# Shaping a minibinder against a Rap1a immunity protein

The surface covered by this binder was mostly helical: a stretch of small and branched hydrophobic side chains, with a loop methionine to one side and an arginine and a histidine to the other. It belonged to a Rap1a immunity protein domain-containing protein from Pseudomonadota.

Target sequence: MRQYILAILLSVLSAMSIAREAPAAAEKRDWIFSGFELIEALEGRSGDGMSGEAGRIVSNARAIAYIAGVADAASGARWCGAGNVLRHELVDRVYTYLRSLASDRLKGSASSLVVEGLAEAFPCRAN

Starting binder, 63 residues: YVEKLKKNYEVLIEEFKKRGNKEGEEKAKEELEELKKNAEKDPGAGDKAEDKLIELAAIIAQQ

The two are predicted to dock like this:
Amino acid sequence: MRQYILAILLSVLSAMSIAREAPAAAEKRDWIFSGFELIEALEGRSGDGMSGEAGRIVSNARAIAYIAGVADAASGARWCGAGNVLRHELVDRVYTYLRSLASDRLKGSASSLVVEGLAEAFPCRAN
Amino acid sequence: YVEKLKKNYEVLIEEFKKRGNKEGEEKAKEELEELKKNAEKDPGAGDKAEDKLIELAAIIAQQ
Repeated sequence: MRQYILAILLSVLSAMSIAREAPAAAEKRDWIFSGFELIEALEGRSGDGMSGEAGRIVSNARAIAYIAGVADAASGARWCGAGNVLRHELVDRVYTYLRSLASDRLKGSASSLVVEGLAEAFPCRAN
Repeated sequence: YVEKLKKNYEVLIEEFKKRGNKEGEEKAKEELEELKKNAEKDPGAGDKAEDKLIELAAIIAQQ
């Protein structure tokens, strides 16, 4: 039975996890994607096991789709001007914003940070 | 931007070819030619081409 080999590895990791609360706390976050993970995806390092140029393209494509989805959901409420901005310009502004943030901020939700970057670059104006 | 998109399409065309996915290869070639045709006359041509690139990249990622 492979149970003992798996149990030995899981026991060591489980004991350390029980003794250290950080892994358990990290698993309780209420967002799927962090600012760090989004930056990695934009820079082509989240190809999900694919390597080379195709992997970098897949990684970047996932990030663009993520940002576009967040932008659509927040359009008109948190940021404005969707009809006057090309999508790649929007993505570039979000990337620049993310790169300006301190590491502590990037531990948070990517969607919240994207909205912040969009709101800064393309604010809604109330009359 | 457009030039980078053209290069990315060429990468995906070769990847589809390596994997034997003729439908993906042909679709990627068609979208690359459409981008070349429209790039200077349609400011949104790049974003439209990138939408299709994202779809094709998703197909590759599932293989």

All structures and outcomes here were predictions, with no measured affinities behind them.

The target's A54, I57, V58, A61 and I64 formed the hydrophobic stretch, flanked by M50 and by R87 and H88. The binder met this surface with helices 1 and 3 and its first residue. Each candidate was made from the best design so far and compared with it.

## A57->K

The candidate carrying A57->K scored far below the starting design. Binder A57, in helix 3, had rested against target V58, and with lysine there the binder could not be placed reliably. A long, charged side chain probably suited this close hydrophobic contact poorly.

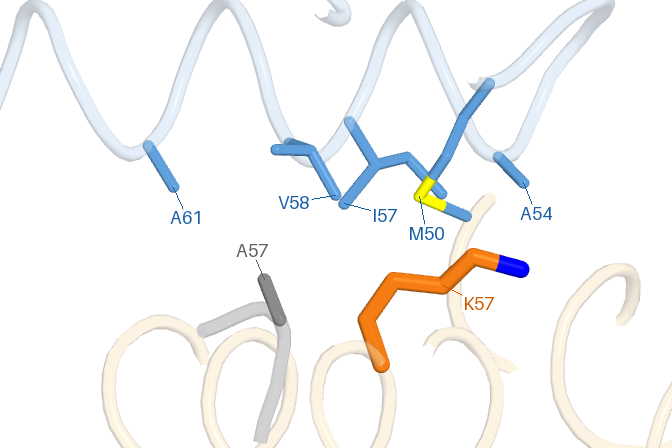
Binder A57->K is shown with the old side chain in gray, the new one in orange, and target M50, A54, I57, V58 and A61 in blue. Dashes in these pictures mark polar contacts in a single prediction; some don't hold up in repeat predictions, and the text doesn't count them.

## N8->M

In helix 1, N8->M was expected to reduce affinity. The asparagine had lain against target I57, whereas the methionine version had no dependable binding position. Methionine might seem a natural partner for isoleucine, and the contacts did not explain the decline.

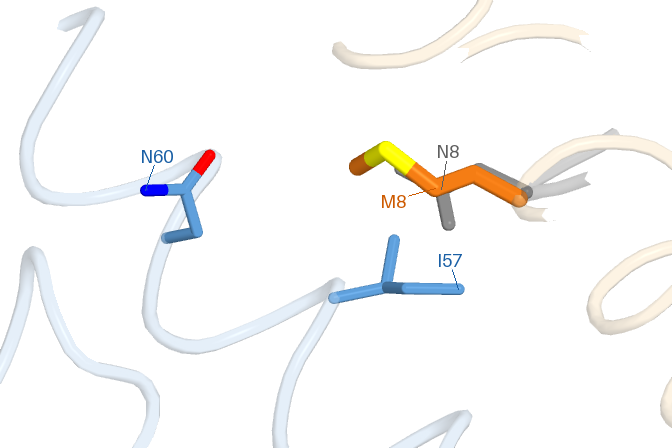
Binder N8->M is shown with target I57 and N60.

## L53->P + I60->L

A large loss of affinity was predicted for L53->P + I60->L. Binder L53 had grazed target I57, and binder I60 had leaned on target M50; afterward the complex was uncertain. Proline lacks the backbone hydrogen that a helix needs, making disruption of helix 3 a plausible cause, although neither substitution was tested alone.

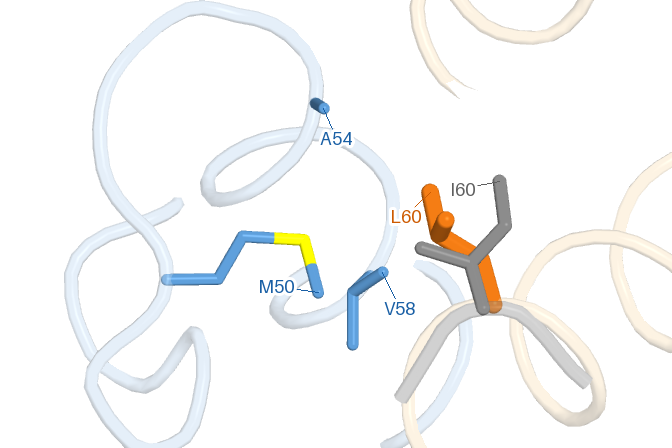
Binder I60->L appears with target M50, A54 and V58.

## N8->Y + D47->G + A57->E

Together, N8->Y + D47->G + A57->E scored far below the starting design, and no reliable arrangement emerged. Binder N8 and A57 had contacted target I57 and V58, respectively, while binder D47 had hydrogen-bonded to target R87 and H88. Glycine removed a bonding side chain, and the other substitutions brought bulk or charge to hydrophobic contacts. Any of these could have contributed.

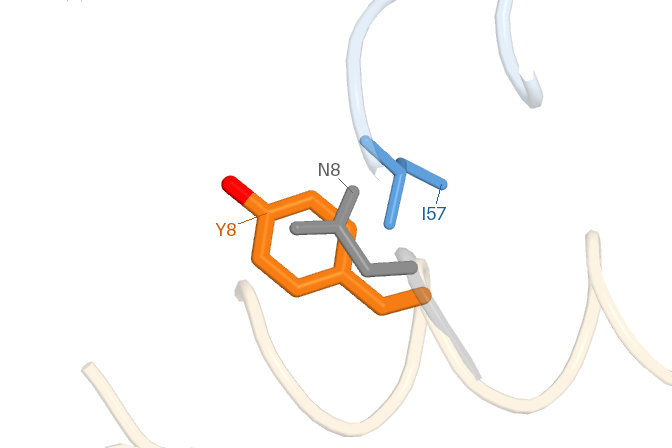
Binder N8->Y is shown near target I57, with the candidate overlaid on the earlier design's pose.

## A57->G

Predicted affinity fell with A57->G. Where alanine had sat against target V58, glycine made only marginal contact. The alanine methyl probably filled a small space while also supporting helix 3. Taken with the lysine result, this suggested a position suited to a small, nonpolar side chain.

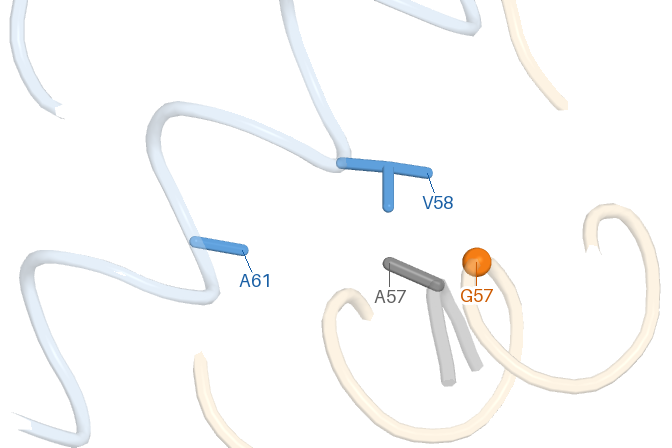
Binder A57->G is drawn with target V58 and A61.

## R19->S

The R19->S candidate scored about level with the starting design and was not kept. Binder R19, in helix 1, had only brushed target M50, and serine made no persistent contact. The arginine apparently contributed little at this edge of the interface.

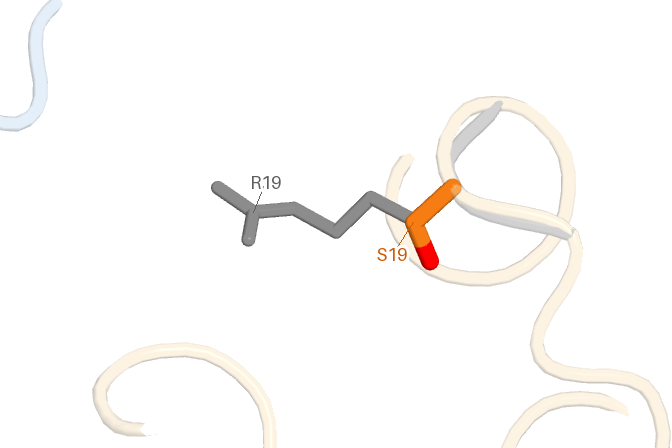
Binder R19->S is shown with the old binder overlaid on the new pose and no target residue near enough to draw.

## Y1->Q + D47->K + A61->K

Combining Y1->Q + D47->K + A61->K was expected to reduce affinity, and it left the binder's placement unresolved. Binder Y1 had lain against target H88, binder D47 had bonded to target R87 and H88, and binder A61 had skimmed target M50, V58 and R62. Both lysines put positive charge near target arginines, so repulsion was plausible, but it could not be separated from the loss of the aromatic ring.

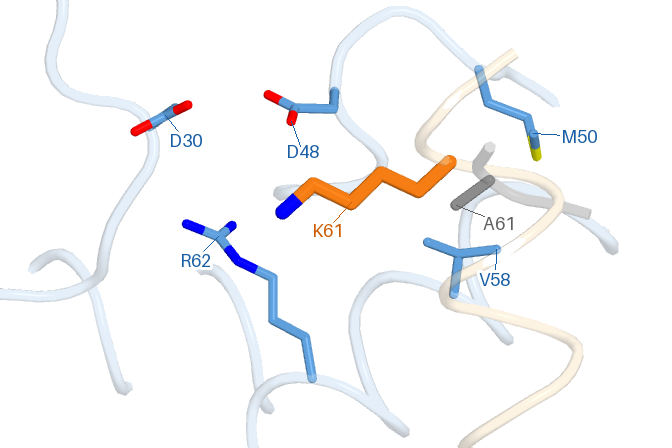
Binder A61->K appears with target D30, D48, M50, V58 and R62.

## Y1->S + V11->R + E50->Q

With Y1->S + V11->R + E50->Q, the candidate scored far below the starting design and had no trustworthy bound structure. Serine removed the ring beside target H88. Arginine replaced a compact valine that had fitted against target E53, A54 and I57, and glutamine removed the charge behind a salt bridge to target R87. The damage may have come from several places.

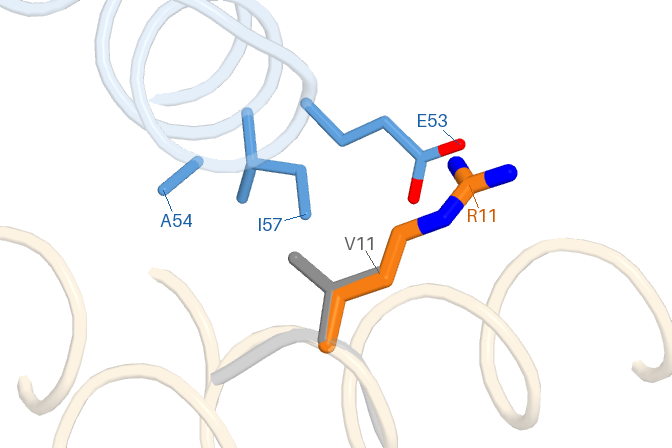
Binder V11->R is shown with target E53, A54 and I57, with the candidate superimposed on the earlier design's pose.

## E50->D + L53->F

The helix 3 pair E50->D + L53->F was expected to reduce affinity sharply. Binder E50 had formed a salt bridge with target R87, and binder L53 had lightly touched target I57; the new contacts could not be established. Aspartate kept the charge with less reach, while phenylalanine added a rigid ring. Either might have spoiled the fit.

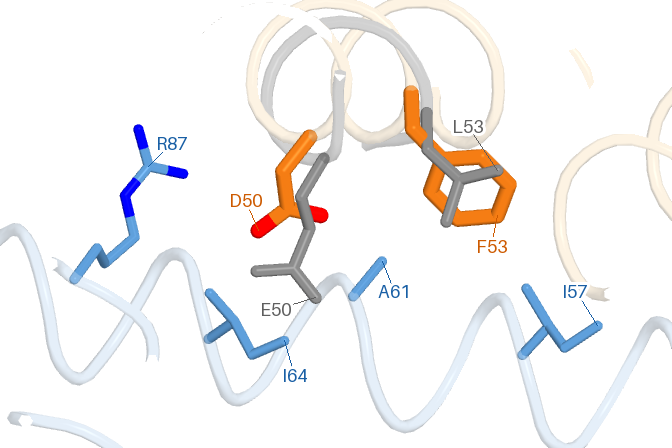
Binder E50->D + L53->F is drawn with target I57, A61, I64 and R87.

## Y1->L

Predicted affinity was essentially unchanged by Y1->L, so the starting design stayed. Leucine lay against target H88 as tyrosine had, suggesting that this contact did not require an aromatic ring. Elsewhere, binder D47 lost its packing and a backbone hydrogen bond with target R87, at no evident net cost.

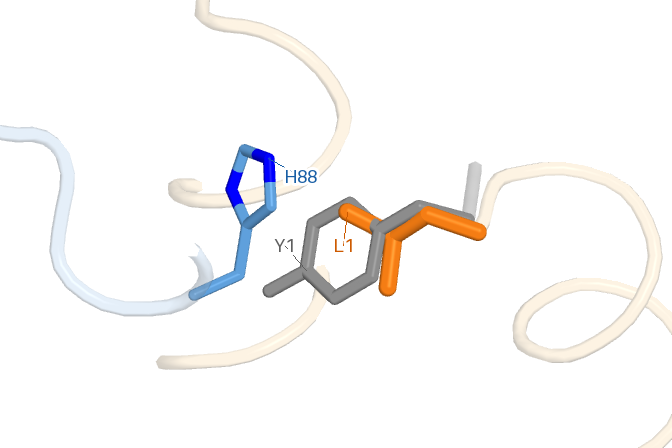
Binder Y1->L is shown beside target H88.

## E50->R + L53->F

The candidate with E50->R + L53->F scored far below the starting design and could not be positioned with confidence. The acid that had paired with target R87 became a like charge, which probably repelled it. However, phenylalanine again replaced the leucine near target I57, so the ring could also have accounted for both this result and the aspartate one.

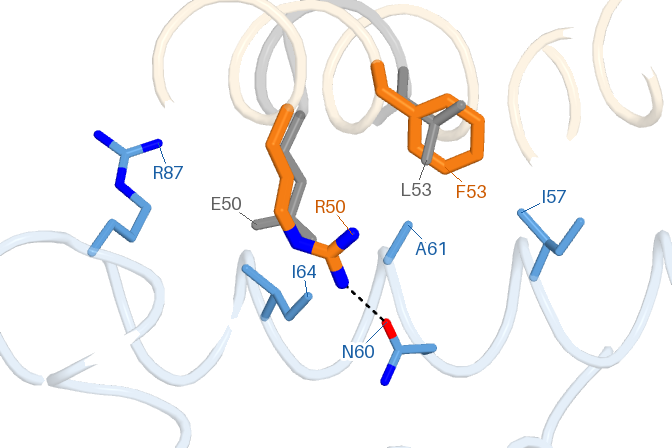
Binder E50->R + L53->F appears with target I57, N60, A61, I64 and R87.

## Y1->R + A61->V

Affinity was expected to drop with Y1->R + A61->V. Binder R1 retained contact with target H88 and added a hydrogen bond to it. Binder V61 pressed against target V58 and R62, which alanine had scarcely reached. These apparent gains did not explain the outcome, a reminder that added contacts need not improve a design.

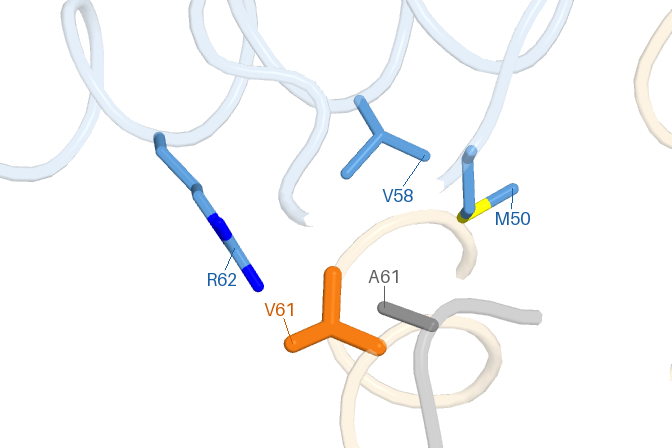
Binder A61->V is shown with target M50, V58 and R62.

## V11->F

On its own, V11->F scored below the starting design. Phenylalanine kept valine's contacts with target E53 and A54 but lost target I57, and the binder shifted. Binder L12, E15 and I54 came away from target I57, A54 and I64, respectively, while binder D47, A57 and I60 gained packing against target H88, I57 and A54. The larger ring seemed to push the helices into a less favorable fit.

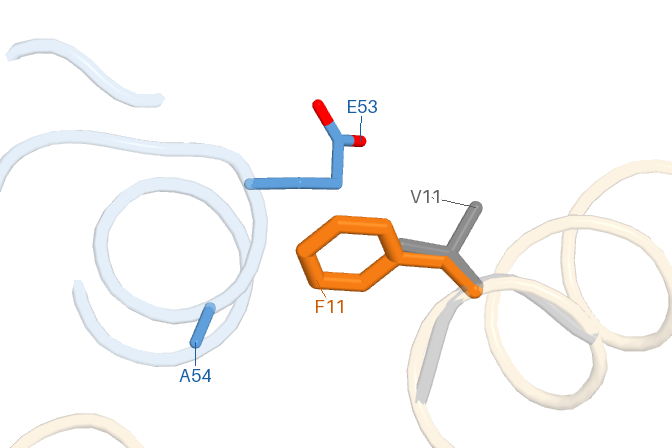
Binder V11->F is drawn with target E53 and A54, with the old binder overlaid on the new pose.

## E50->F + D51->W

A steep fall in affinity was predicted for E50->F + D51->W. Both binder acids had formed salt bridges with target R87, and their aromatic replacements gave no convincing complex. Rings can stack against arginine, but here the lost charge, the added bulk or both probably outweighed any such benefit.

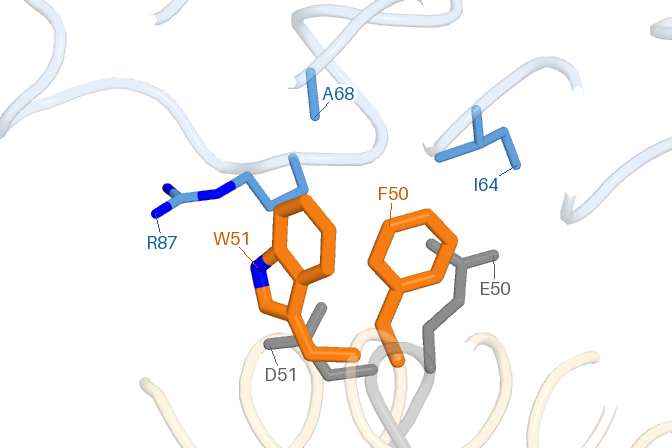
Binder E50->F + D51->W appears with target I64, A68 and R87.

## E15->V + L53->I

The E15->V + L53->I candidate scored below the starting design. Binder E15 had rested on target A54, which the shorter valine hardly reached, while isoleucine kept leucine's faint contact with target I57. Lost packing may have mattered, as may the lower helix preference of these beta-branched residues.

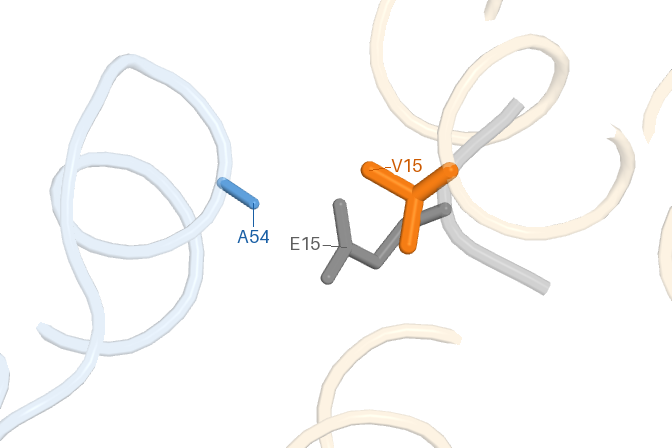
Binder E15->V is shown near target A54.

## Y1->F + E31->D + I60->L

Together, Y1->F + E31->D + I60->L scored above the starting design, and this candidate became the best design so far. Binder F1 still met target H88, and binder L60 still met target M50. Position 31, in the binder's helix 2, had no lasting target contact before or after. Subtly better hydrophobic fit was possible, but the contacts singled out no cause. All three substitutions were carried forward.

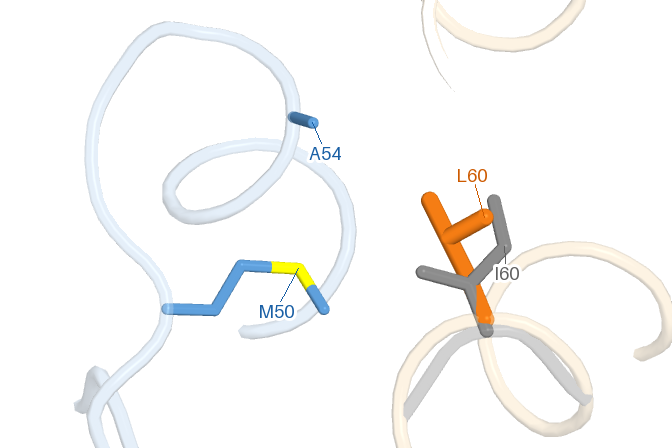
Binder I60->L is drawn with target M50 and A54.

## D51->E

In helix 3, D51->E was expected to enhance affinity over the best design so far, and it was adopted. Glutamate preserved aspartate's salt bridge to target R87 and also lay against that residue, although binder E50 lost a contact with target I64. The added packing may have helped, or aspartate may simply have been an awkward occupant of this position.

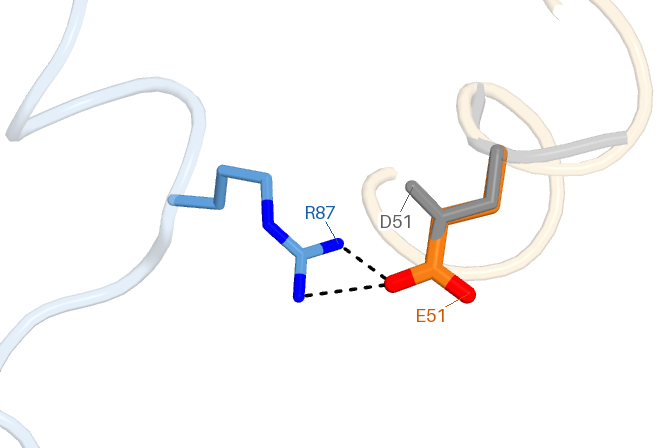
Binder D51->E is shown beside target R87.

## E33->A + E51->G

The candidate with E33->A + E51->G scored above the best design so far and replaced it. Binder position 33, in helix 2, made no consistent target contact in either form. Glycine at binder position 51 gave up the salt bridge and only grazed target R87. The contacts did not explain the gain, and neither substitution was isolated, but that salt bridge was evidently dispensable in this setting.

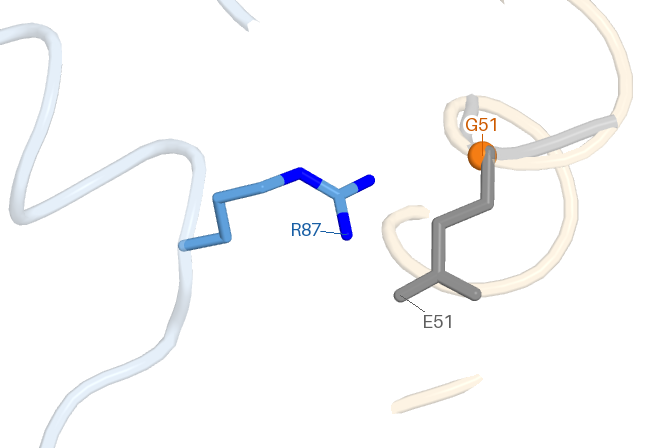
Binder E51->G is shown beside target R87.

## The resulting design and what the target favored

The overall best design carried Y1->F + E31->D + E33->A + D51->G + I60->L relative to the start. It scored far above the starting design, and its interface was predicted with confidence.

Final sequence: FVEKLKKNYEVLIEEFKKRGNKEGEEKAKEDLAELKKNAEKDPGAGDKAEGKLIELAAILAQQ

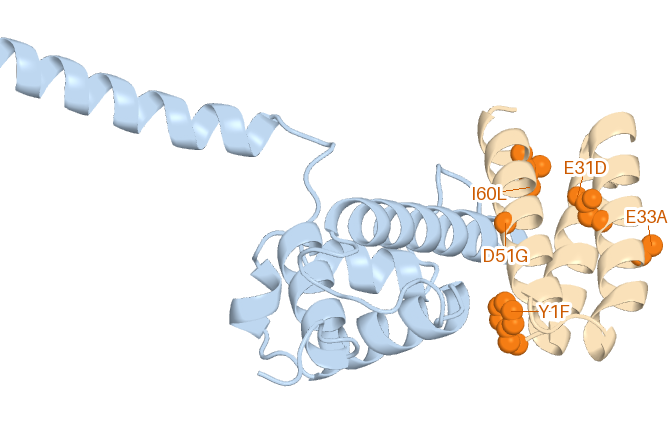
The whole final complex is shown with the target in pale blue, the binder in pale orange and the side chains that differ from the start as orange spheres.

The predictions favored a close fit over the target's hydrophobic stretch. From binder helix 1, N8, V11 and L12 gathered around target I57, while the long E15 side chain reached target A54. From binder helix 3, the hydrophobic I54 covered target A61 and I64, the small A57 met target V58, and L60 met target M50. Single substitutions gave the clearest preferences in the binder: asparagine over methionine at 8, valine over phenylalanine at 11, and alanine over glycine or lysine at 57.

Around target R87 and H88, the favored binders kept a hydrogen-bonding aspartate at 47, a salt-bridging glutamate at 50, and a ring or sizeable hydrophobic side chain at 1. Binder positions 47 and 50 were changed only in combinations, so their importance remained an inference, and position 51 did not need an acid. With the same caution about combined substitutions, the predictions argued against positive charge or bulky rings facing target R87, larger side chains at binder position 61, and proline or phenylalanine at binder position 53.